Client: The target is a winged helix DNA-binding protein from an Armatimonadota bacterium: MSQSPDKMEITGWQLVEGVWGFLNVVFDHACPVLDKHGLHQKSLVLLALLNVADTAQELARLLRTPSSSLSYLLKEMEEKGLIERTIDARDKRKFRFVRTPKGDAAHEAGRDAINAAVAERFAALSDDEQRTLKAALPLLHRLQ

The starting nanobody, numbered sequentially along its chain, is: EVQLVESGGGLVQAGGSLRLSCVASGITYGFLLAAWYRQPPGNERDWVATIFGGPTAYADSVKGRFTVSRDNAKNTLYLQMNSLEPEDTATYYCWDYYDDIWGQGTLVTVSS

Here is the predicted structure of the unmutated complex.
Amino acid sequence: MSQSPDKMEITGWQLVEGVWGFLNVVFDHACPVLDKHGLHQKSLVLLALLNVADTAQELARLLRTPSSSLSYLLKEMEEKGLIERTIDARDKRKFRFVRTPKGDAAHEAGRDAINAAVAERFAALSDDEQRTLKAALPLLHRLQ
Amino acid sequence: EVQLVESGGGLVQAGGSLRLSCVASGITYGFLLAAWYRQPPGNERDWVATIFGGPTAYADSVKGRFTVSRDNAKNTLYLQMNSLEPEDTATYYCWDYYDDIWGQGTLVTVSS
């Protein structure tokens, strides 16, 4: 019976720092494109979520953010022309936001900017190192 | 080339239960932001439930009766439907945000 005796153990703190640091660098790099479209990190995520919940309360839950912060964000995005309000015909107490054509374009550009920022960072890695990181994504999803 | 295939639909009596599955095939990273929608006969597609990482969200009409979940080891999204009512009759579709694709749907018919 044989085991692999020389493993490098990481701490949970090291993992969190690594993920946090990488996320910050990616958004910093994407920032000029996001700014051009009136976006920041939270508003880009909100544009993705407008189609996946019917109320501000459900959106706030999915975004893990206080309702007051969400209300401010929605108002900001509406003022920038990225989203518009509508009334749910079946329940007038609900209201819904949809992306405008400008909002759709901003959403696509934001996703493309994130992908480009990641690709630039990954380009410094060998093919094997890139494969290792790509293979880790399903594991991160399983941990949630 | 990612494909989504829904299954588990069928005919069920009111009050019954069904579990729908949505299997992702091809090169995929599993489900992170994904949702179930339904299209009742002759009507537009309605939102049913969403999962985004840990958090889930539900349409008011299904809260307490339906549960969305996932098993990313199997690249599968689930919808557990309990206490089914005739108004739940629809074709159910899964959707994945990352690939922005839909499945072909699975028909659920709830009889009185």

Consultant: All structures and outcomes here are model predictions, untested by experiment.

Client: Does binding get worse or better with the nanobody mutations Y29F + Y98F?

Consultant: Most likely neither, so the parent sequence stays. In CDR1, F29 keeps the tyrosine's packing on target L137 and backbone hydrogen bond to H141, but loses P138. In CDR3, F98 still bonds to target R111 through the backbone. Binder G30, N72 and N75 add bonds to H141. Neither hydroxyl seems essential.

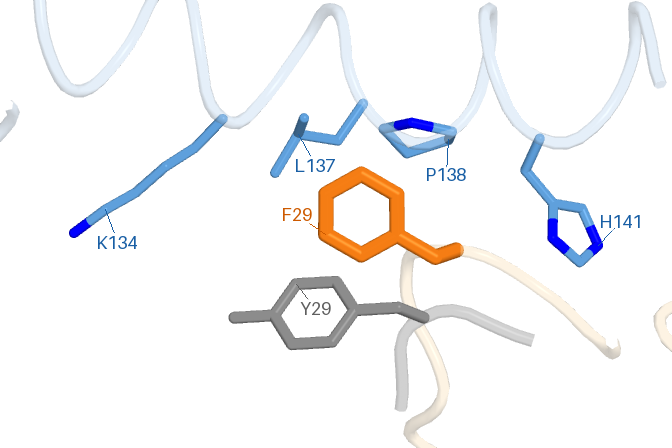
Y29F near target L137, P138 and H141, with the old side chain gray, the new one orange and target residues blue. These views use one predicted model apiece and draw its polar contacts as dashes; only those that persist from model to model count as bonds in the text.

Client: How does L32N + P55L compare with the parent sequence in affinity?

Consultant: It is predicted to outperform it, and becomes the new parent sequence. CDR1 position 32 only grazes the target either way. In CDR2, L55 lies against target L62 and R64, as proline did. Leucine may fit that leucine and the arginine's hydrocarbon stem better, but this variant cannot separate the two mutations.

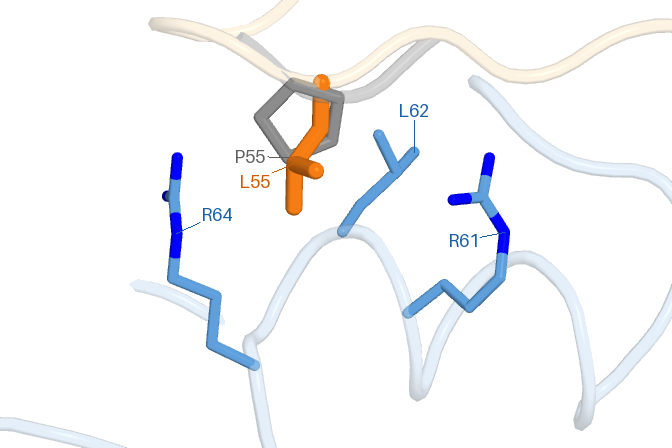
P55L beside target R61, L62 and R64.

Client: Is it correct to say that Y29R + F52M outperforms the parent sequence?

Consultant: No, it is predicted to bind far more weakly. R29 loses target L137 and the backbone bond to H141. In CDR2, F52 rests on a hydrophobic patch of target V45, L49 and L62, and the slimmer methionine misses V45. Binder A35 newly touches target V52, but either loss could outweigh that.

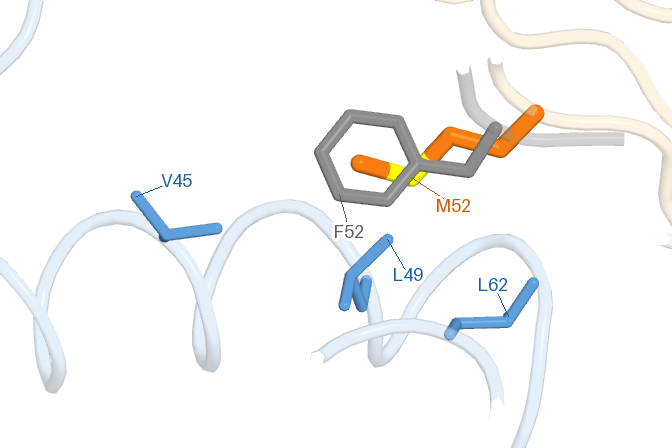
F52M with target V45, L49 and L62.

Client: Does L55V + A57Y + Y97R strengthen binding?

Consultant: No, predicted binding gets much weaker, and the complex cannot be placed reliably. In the parent sequence, L55 meets target L62 and R64, A57 sits against E58 and L62, and CDR3's Y97 lies on A48, H107 and R111, hydrogen bonding to H107. Tyrosine might crowd position 57, and arginine might repel target R111, but neither is tested alone.

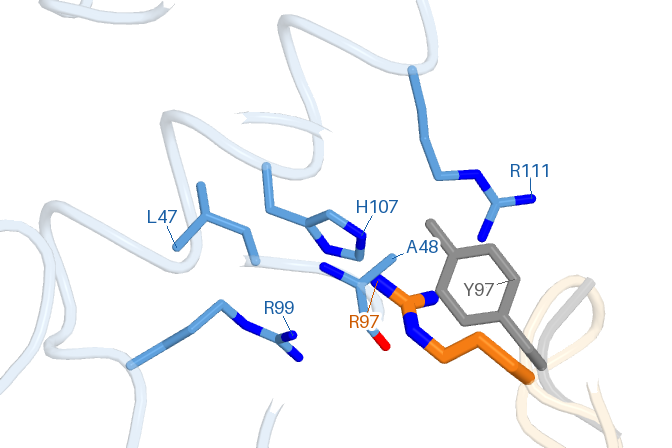
Y97R near target A48, H107 and R111, with the variant overlaid on the parent sequence's pose.

Client: Is G54Y + A59H bad news for binding?

Consultant: It is neutral news in the prediction, so we keep the parent sequence. Both CDR2 positions go from marginal contact to real interactions: Y54 packs against and hydrogen bonds to target R64, while H59 bonds to target D54 and R90. Exposed polar contacts may merely replace bonds to water.

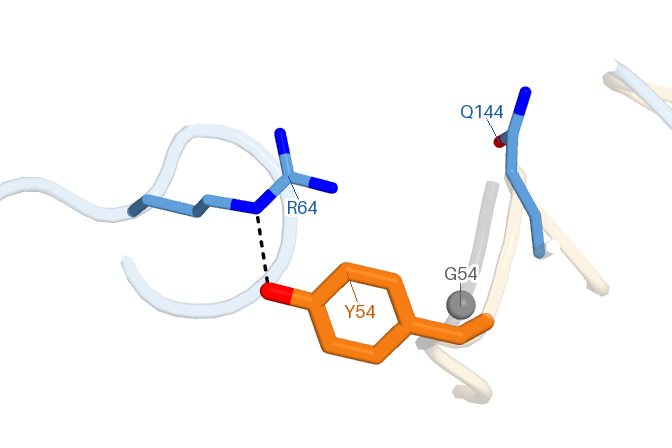
G54Y beside target R64 and Q144.

Client: Is binding worse or better with Y58H + A59H?

Consultant: Most likely neither, and the parent sequence stands. CDR2 residue 58 only brushes target E58, whether tyrosine or histidine. H59 again bonds to target D54 and R90, and framework D46 adds packing on R90. With either partner, H59 brings no evident benefit.

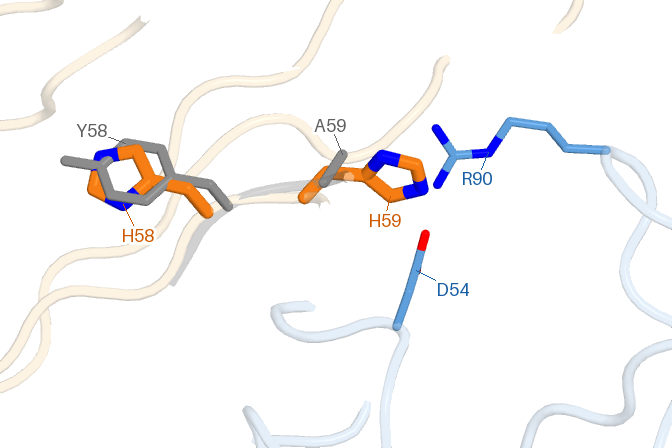
A59H and Y58H, with target D54 and R90.

Client: How does G53S compare with the parent sequence?

Consultant: Its predicted affinity is higher, so it is carried forward. The CDR2 glycine hardly reaches target R64 and Q144, whereas S53 makes a backbone hydrogen bond to R64. Binder Y98 also gains packing on target R111. Serine is less flexible than glycine, so it may steady the loop in a shape that suits the bond.

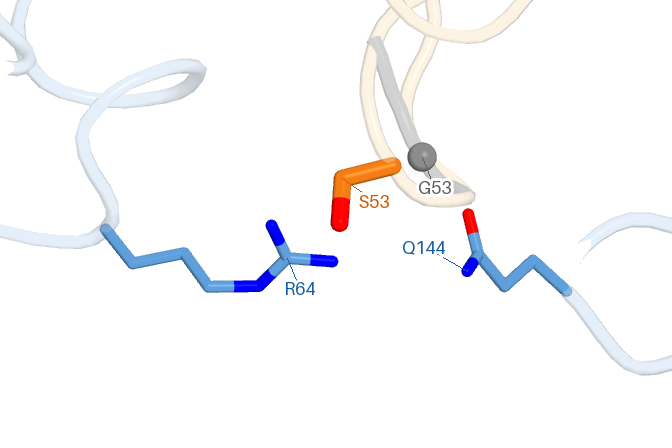
G53S near target R64 and Q144.

Client: Would it be correct to say that A57L outperforms the parent sequence?

Consultant: No, it underperforms badly in the prediction. Leucine keeps alanine's contacts with target E58 and L62 and adds R61, and binder L55 and W95 gain contacts too. But binder D46 loses its salt bridge to target R90, W47 loses target A53, and L33 loses target A48. I infer that extra bulk in this tight spot shifts the whole nanobody.

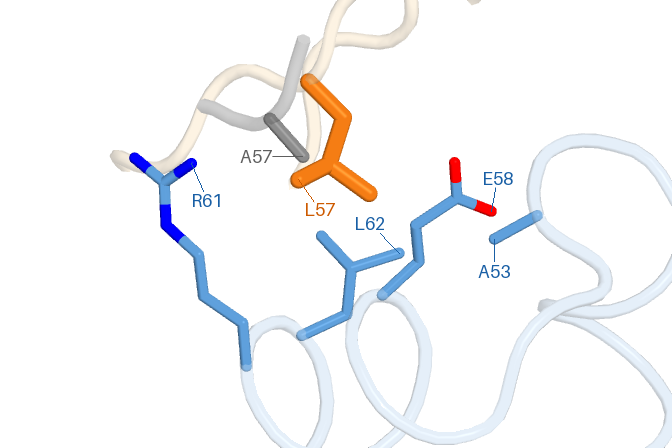
A57L among target A53, E58, R61 and L62.

Client: Does G30E + T50R strengthen binding?

Consultant: No, binding is predicted to fall sharply, with no dependable docking arrangement. CDR1's G30 only skims target H141, but CDR2's T50 hydrogen bonds to the backbone of target V52 and nestles against V52 and L62. A long, charged arginine probably fits poorly there, though the glutamate may contribute.

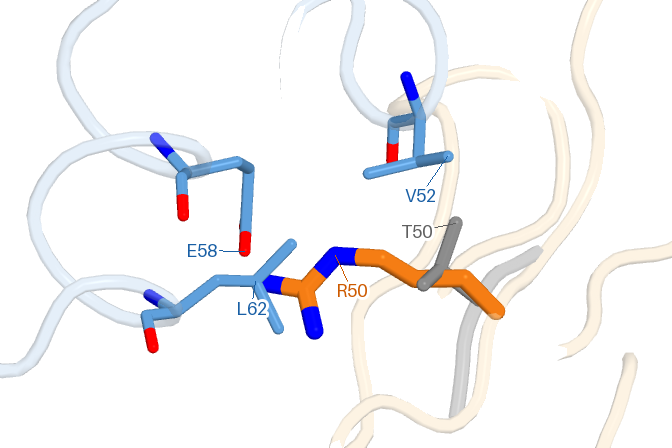
T50R near target V52, E58 and L62, with the variant overlaid on the parent sequence's pose.

Client: Is T50L + A57M bad news?

Consultant: Yes, predicted binding suffers greatly, and the model settles on no clear complex. Leucine lacks the hydroxyl that threonine can offer to the backbone of target V52. Methionine enlarges position 57, beside target E58 and L62, where leucine is already costly. Either could be enough.

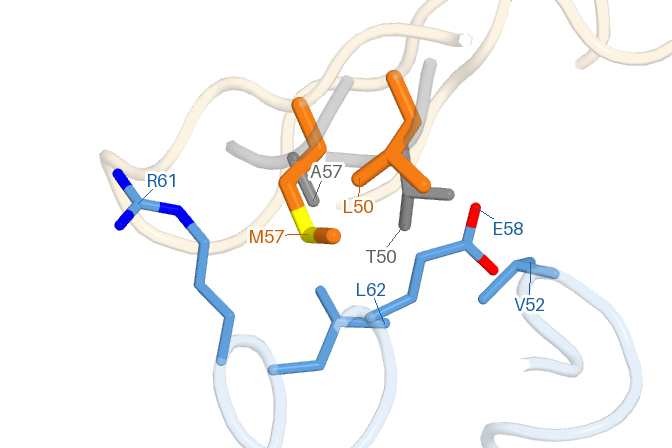
A57M and T50L with target V52, E58, R61 and L62.

Client: Does binding get worse or better with Y29W + F52Y?

Consultant: Most likely neither, so nothing is carried forward. W29 keeps target L137 and the backbone bond to H141, trading P138 for K134. Y52 holds target L49 and L62 but not V45, and binder Y98 loses its packing on target R111. Large aromatic rings seem acceptable at both positions, and the V45 contact looks dispensable.

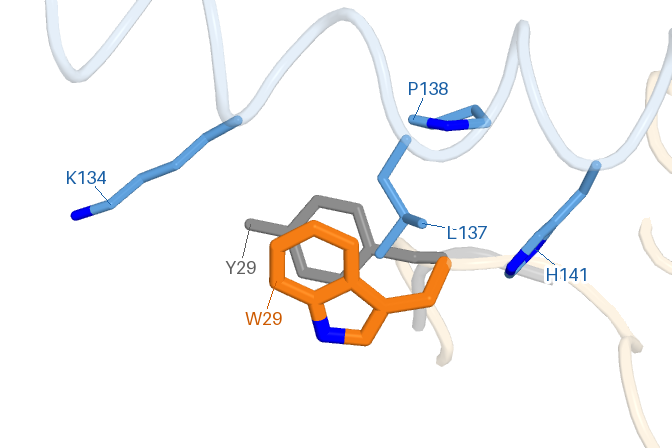
Y29W with target K134, L137, P138 and H141.

Client: How does Y29I + F52H + G54K compare with the parent sequence?

Consultant: It falls far short in predicted affinity. I29 touches target L137 and H141 without the backbone bond. H52 bonds to the backbone of target L62 but gives up the hydrophobic packing, and K54 only grazes target Q144. Binder S53 and R70 lose their bonds to target R64 and H141, and binder L33 loses A48. A polar ring may suit the hydrophobic patch poorly, but the blame cannot be apportioned.

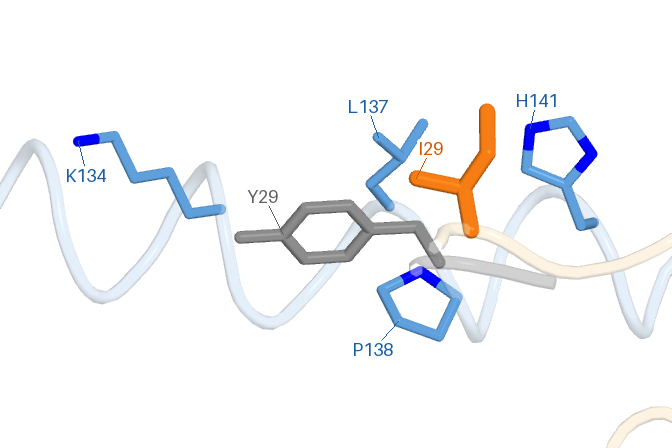
Y29I with target K134, L137, P138 and H141.

Client: Is it correct that Y29H + T50D outperforms the parent sequence?

Consultant: No, it is predicted to do far worse, and its placement is too uncertain to read contacts. Y29 normally meets target L137, P138 and H141. Aspartate at 50 would put a charge against hydrophobic target V52 and L62, a plausible cause, although the histidine is not cleared.

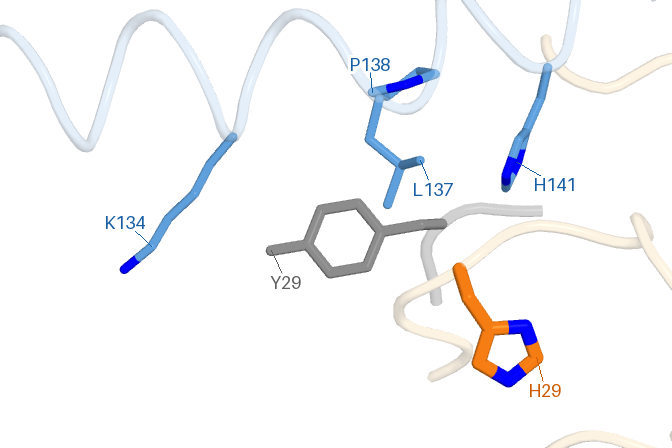
Y29H near target L137, P138 and H141, with the variant overlaid on the parent sequence's pose.

Client: Does L55P strengthen binding?

Consultant: No, predicted binding gets weaker. The restored proline still touches target L62 and R64, but binder S53 loses its bond to R64, R70 its bond to target H141, and Y98 its packing on target R111. Proline's rigid ring may distort CDR2. This single reversal suggests that leucine contributes to the earlier gain from L32N + P55L.

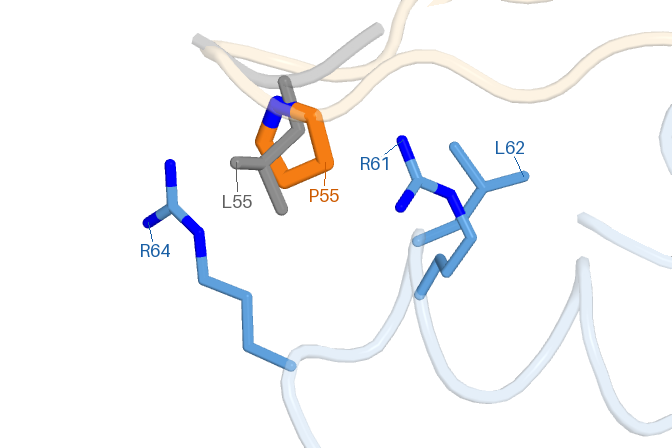
L55P beside target R61, L62 and R64.

Client: Is G54Q + Y58R bad news for binding?

Consultant: Yes, binding is predicted to suffer. Q54 hydrogen bonds to target R64, while S53 swaps its backbone bond there for a bond to target Q144. R58 stays at the fringe of target E58. Binder D60 gains a salt bridge to target K94, but binder R70 loses its bond to H141 and Y98 its packing on R111. The new polar contacts apparently fail to repay those displaced.

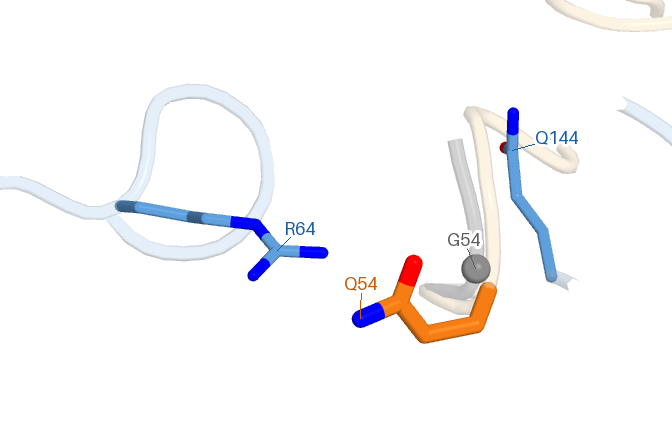
G54Q near target R64 and Q144.

Client: Is binding worse or better with A35F?

Consultant: Much worse, most likely, with no trustworthy bound arrangement. A35, in CDR1, makes no consistent target contact, so lost contacts cannot explain this. A bulky ring may collide with the target loop at N51 and V52, or disturb the nanobody's own packing.

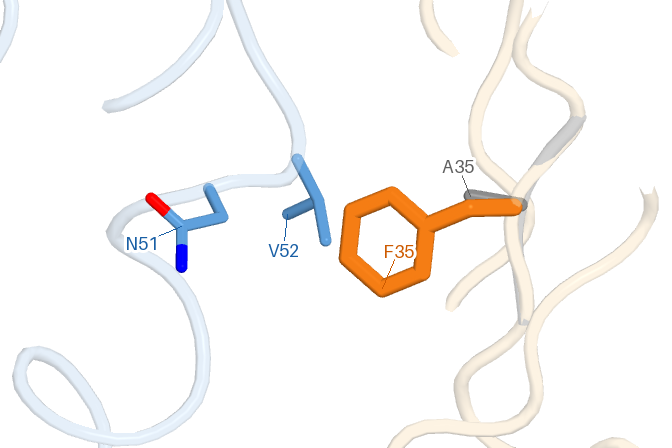
A35F near target N51 and V52, with the variant overlaid on the parent sequence's pose.

Client: How does Y29Q + F52Y + D99P compare with the parent sequence?

Consultant: It is predicted to outperform it, and is kept. Q29 gives up target L137, P138 and the backbone bond to H141, and rests against H141 instead. Framework N72 now touches that histidine and bonds to its backbone. Y52 keeps target L49 and L62, while Y98 loses its backbone bond to target R111. CDR3 position 99 has no lasting target contact either way, though proline might stiffen the loop. The contacts do not clearly explain the gain, and no single mutation can claim it.

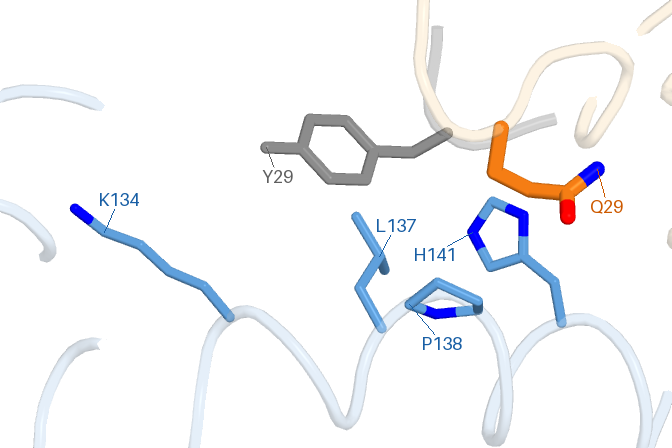
Y29Q with target K134, L137, P138 and H141.

Client: Which design is best overall?

Consultant: That last variant, carrying Y29Q + L32N + F52Y + G53S + P55L + D99P. It has a confidently modelled interface and is predicted to bind far better than the start: EVQLVESGGGLVQAGGSLRLSCVASGITQGFNLAAWYRQPPGNERDWVATIYSGLTAYADSVKGRFTVSRDNAKNTLYLQMNSLEPEDTATYYCWDYYPDIWGQGTLVTVSS

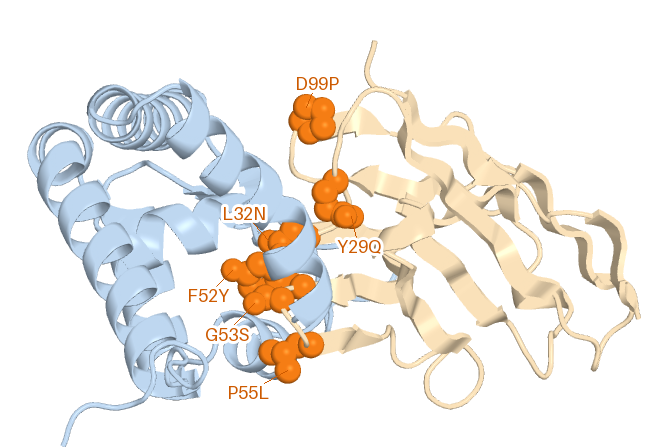
The final complex, with the target pale blue, the binder pale orange and side chains that differ from the start as orange spheres.

Client: What does this target want from a binder?

Consultant: The predictions favor a close fit around target V52 and L62. Binder W47, T50 and W95 gather on V52, while Y37, W47 and T50 hydrogen bond to that loop's backbone and D46 pairs with target R90. In CDR2, they favor phenylalanine or tyrosine at 52 against target L49 and L62, serine at 53 for the backbone bond to R64, and leucine at 55. Binder Y97 holds target A48, H107 and R111, and R70 and N72 hold H141, although several of these anchors are never varied.

Position 29 needs no aromatic ring, at least alongside Y52 and P99. The predictions argue against bulk at binder positions 35 and 57 and proline at 55. They also discourage replacing T50, or putting methionine or histidine at 52, though those mutations always come with others. Extra polar contacts from 54 and 59 bring no predicted gain, so preserving the central fit seems to matter more than adding bonds at the rim.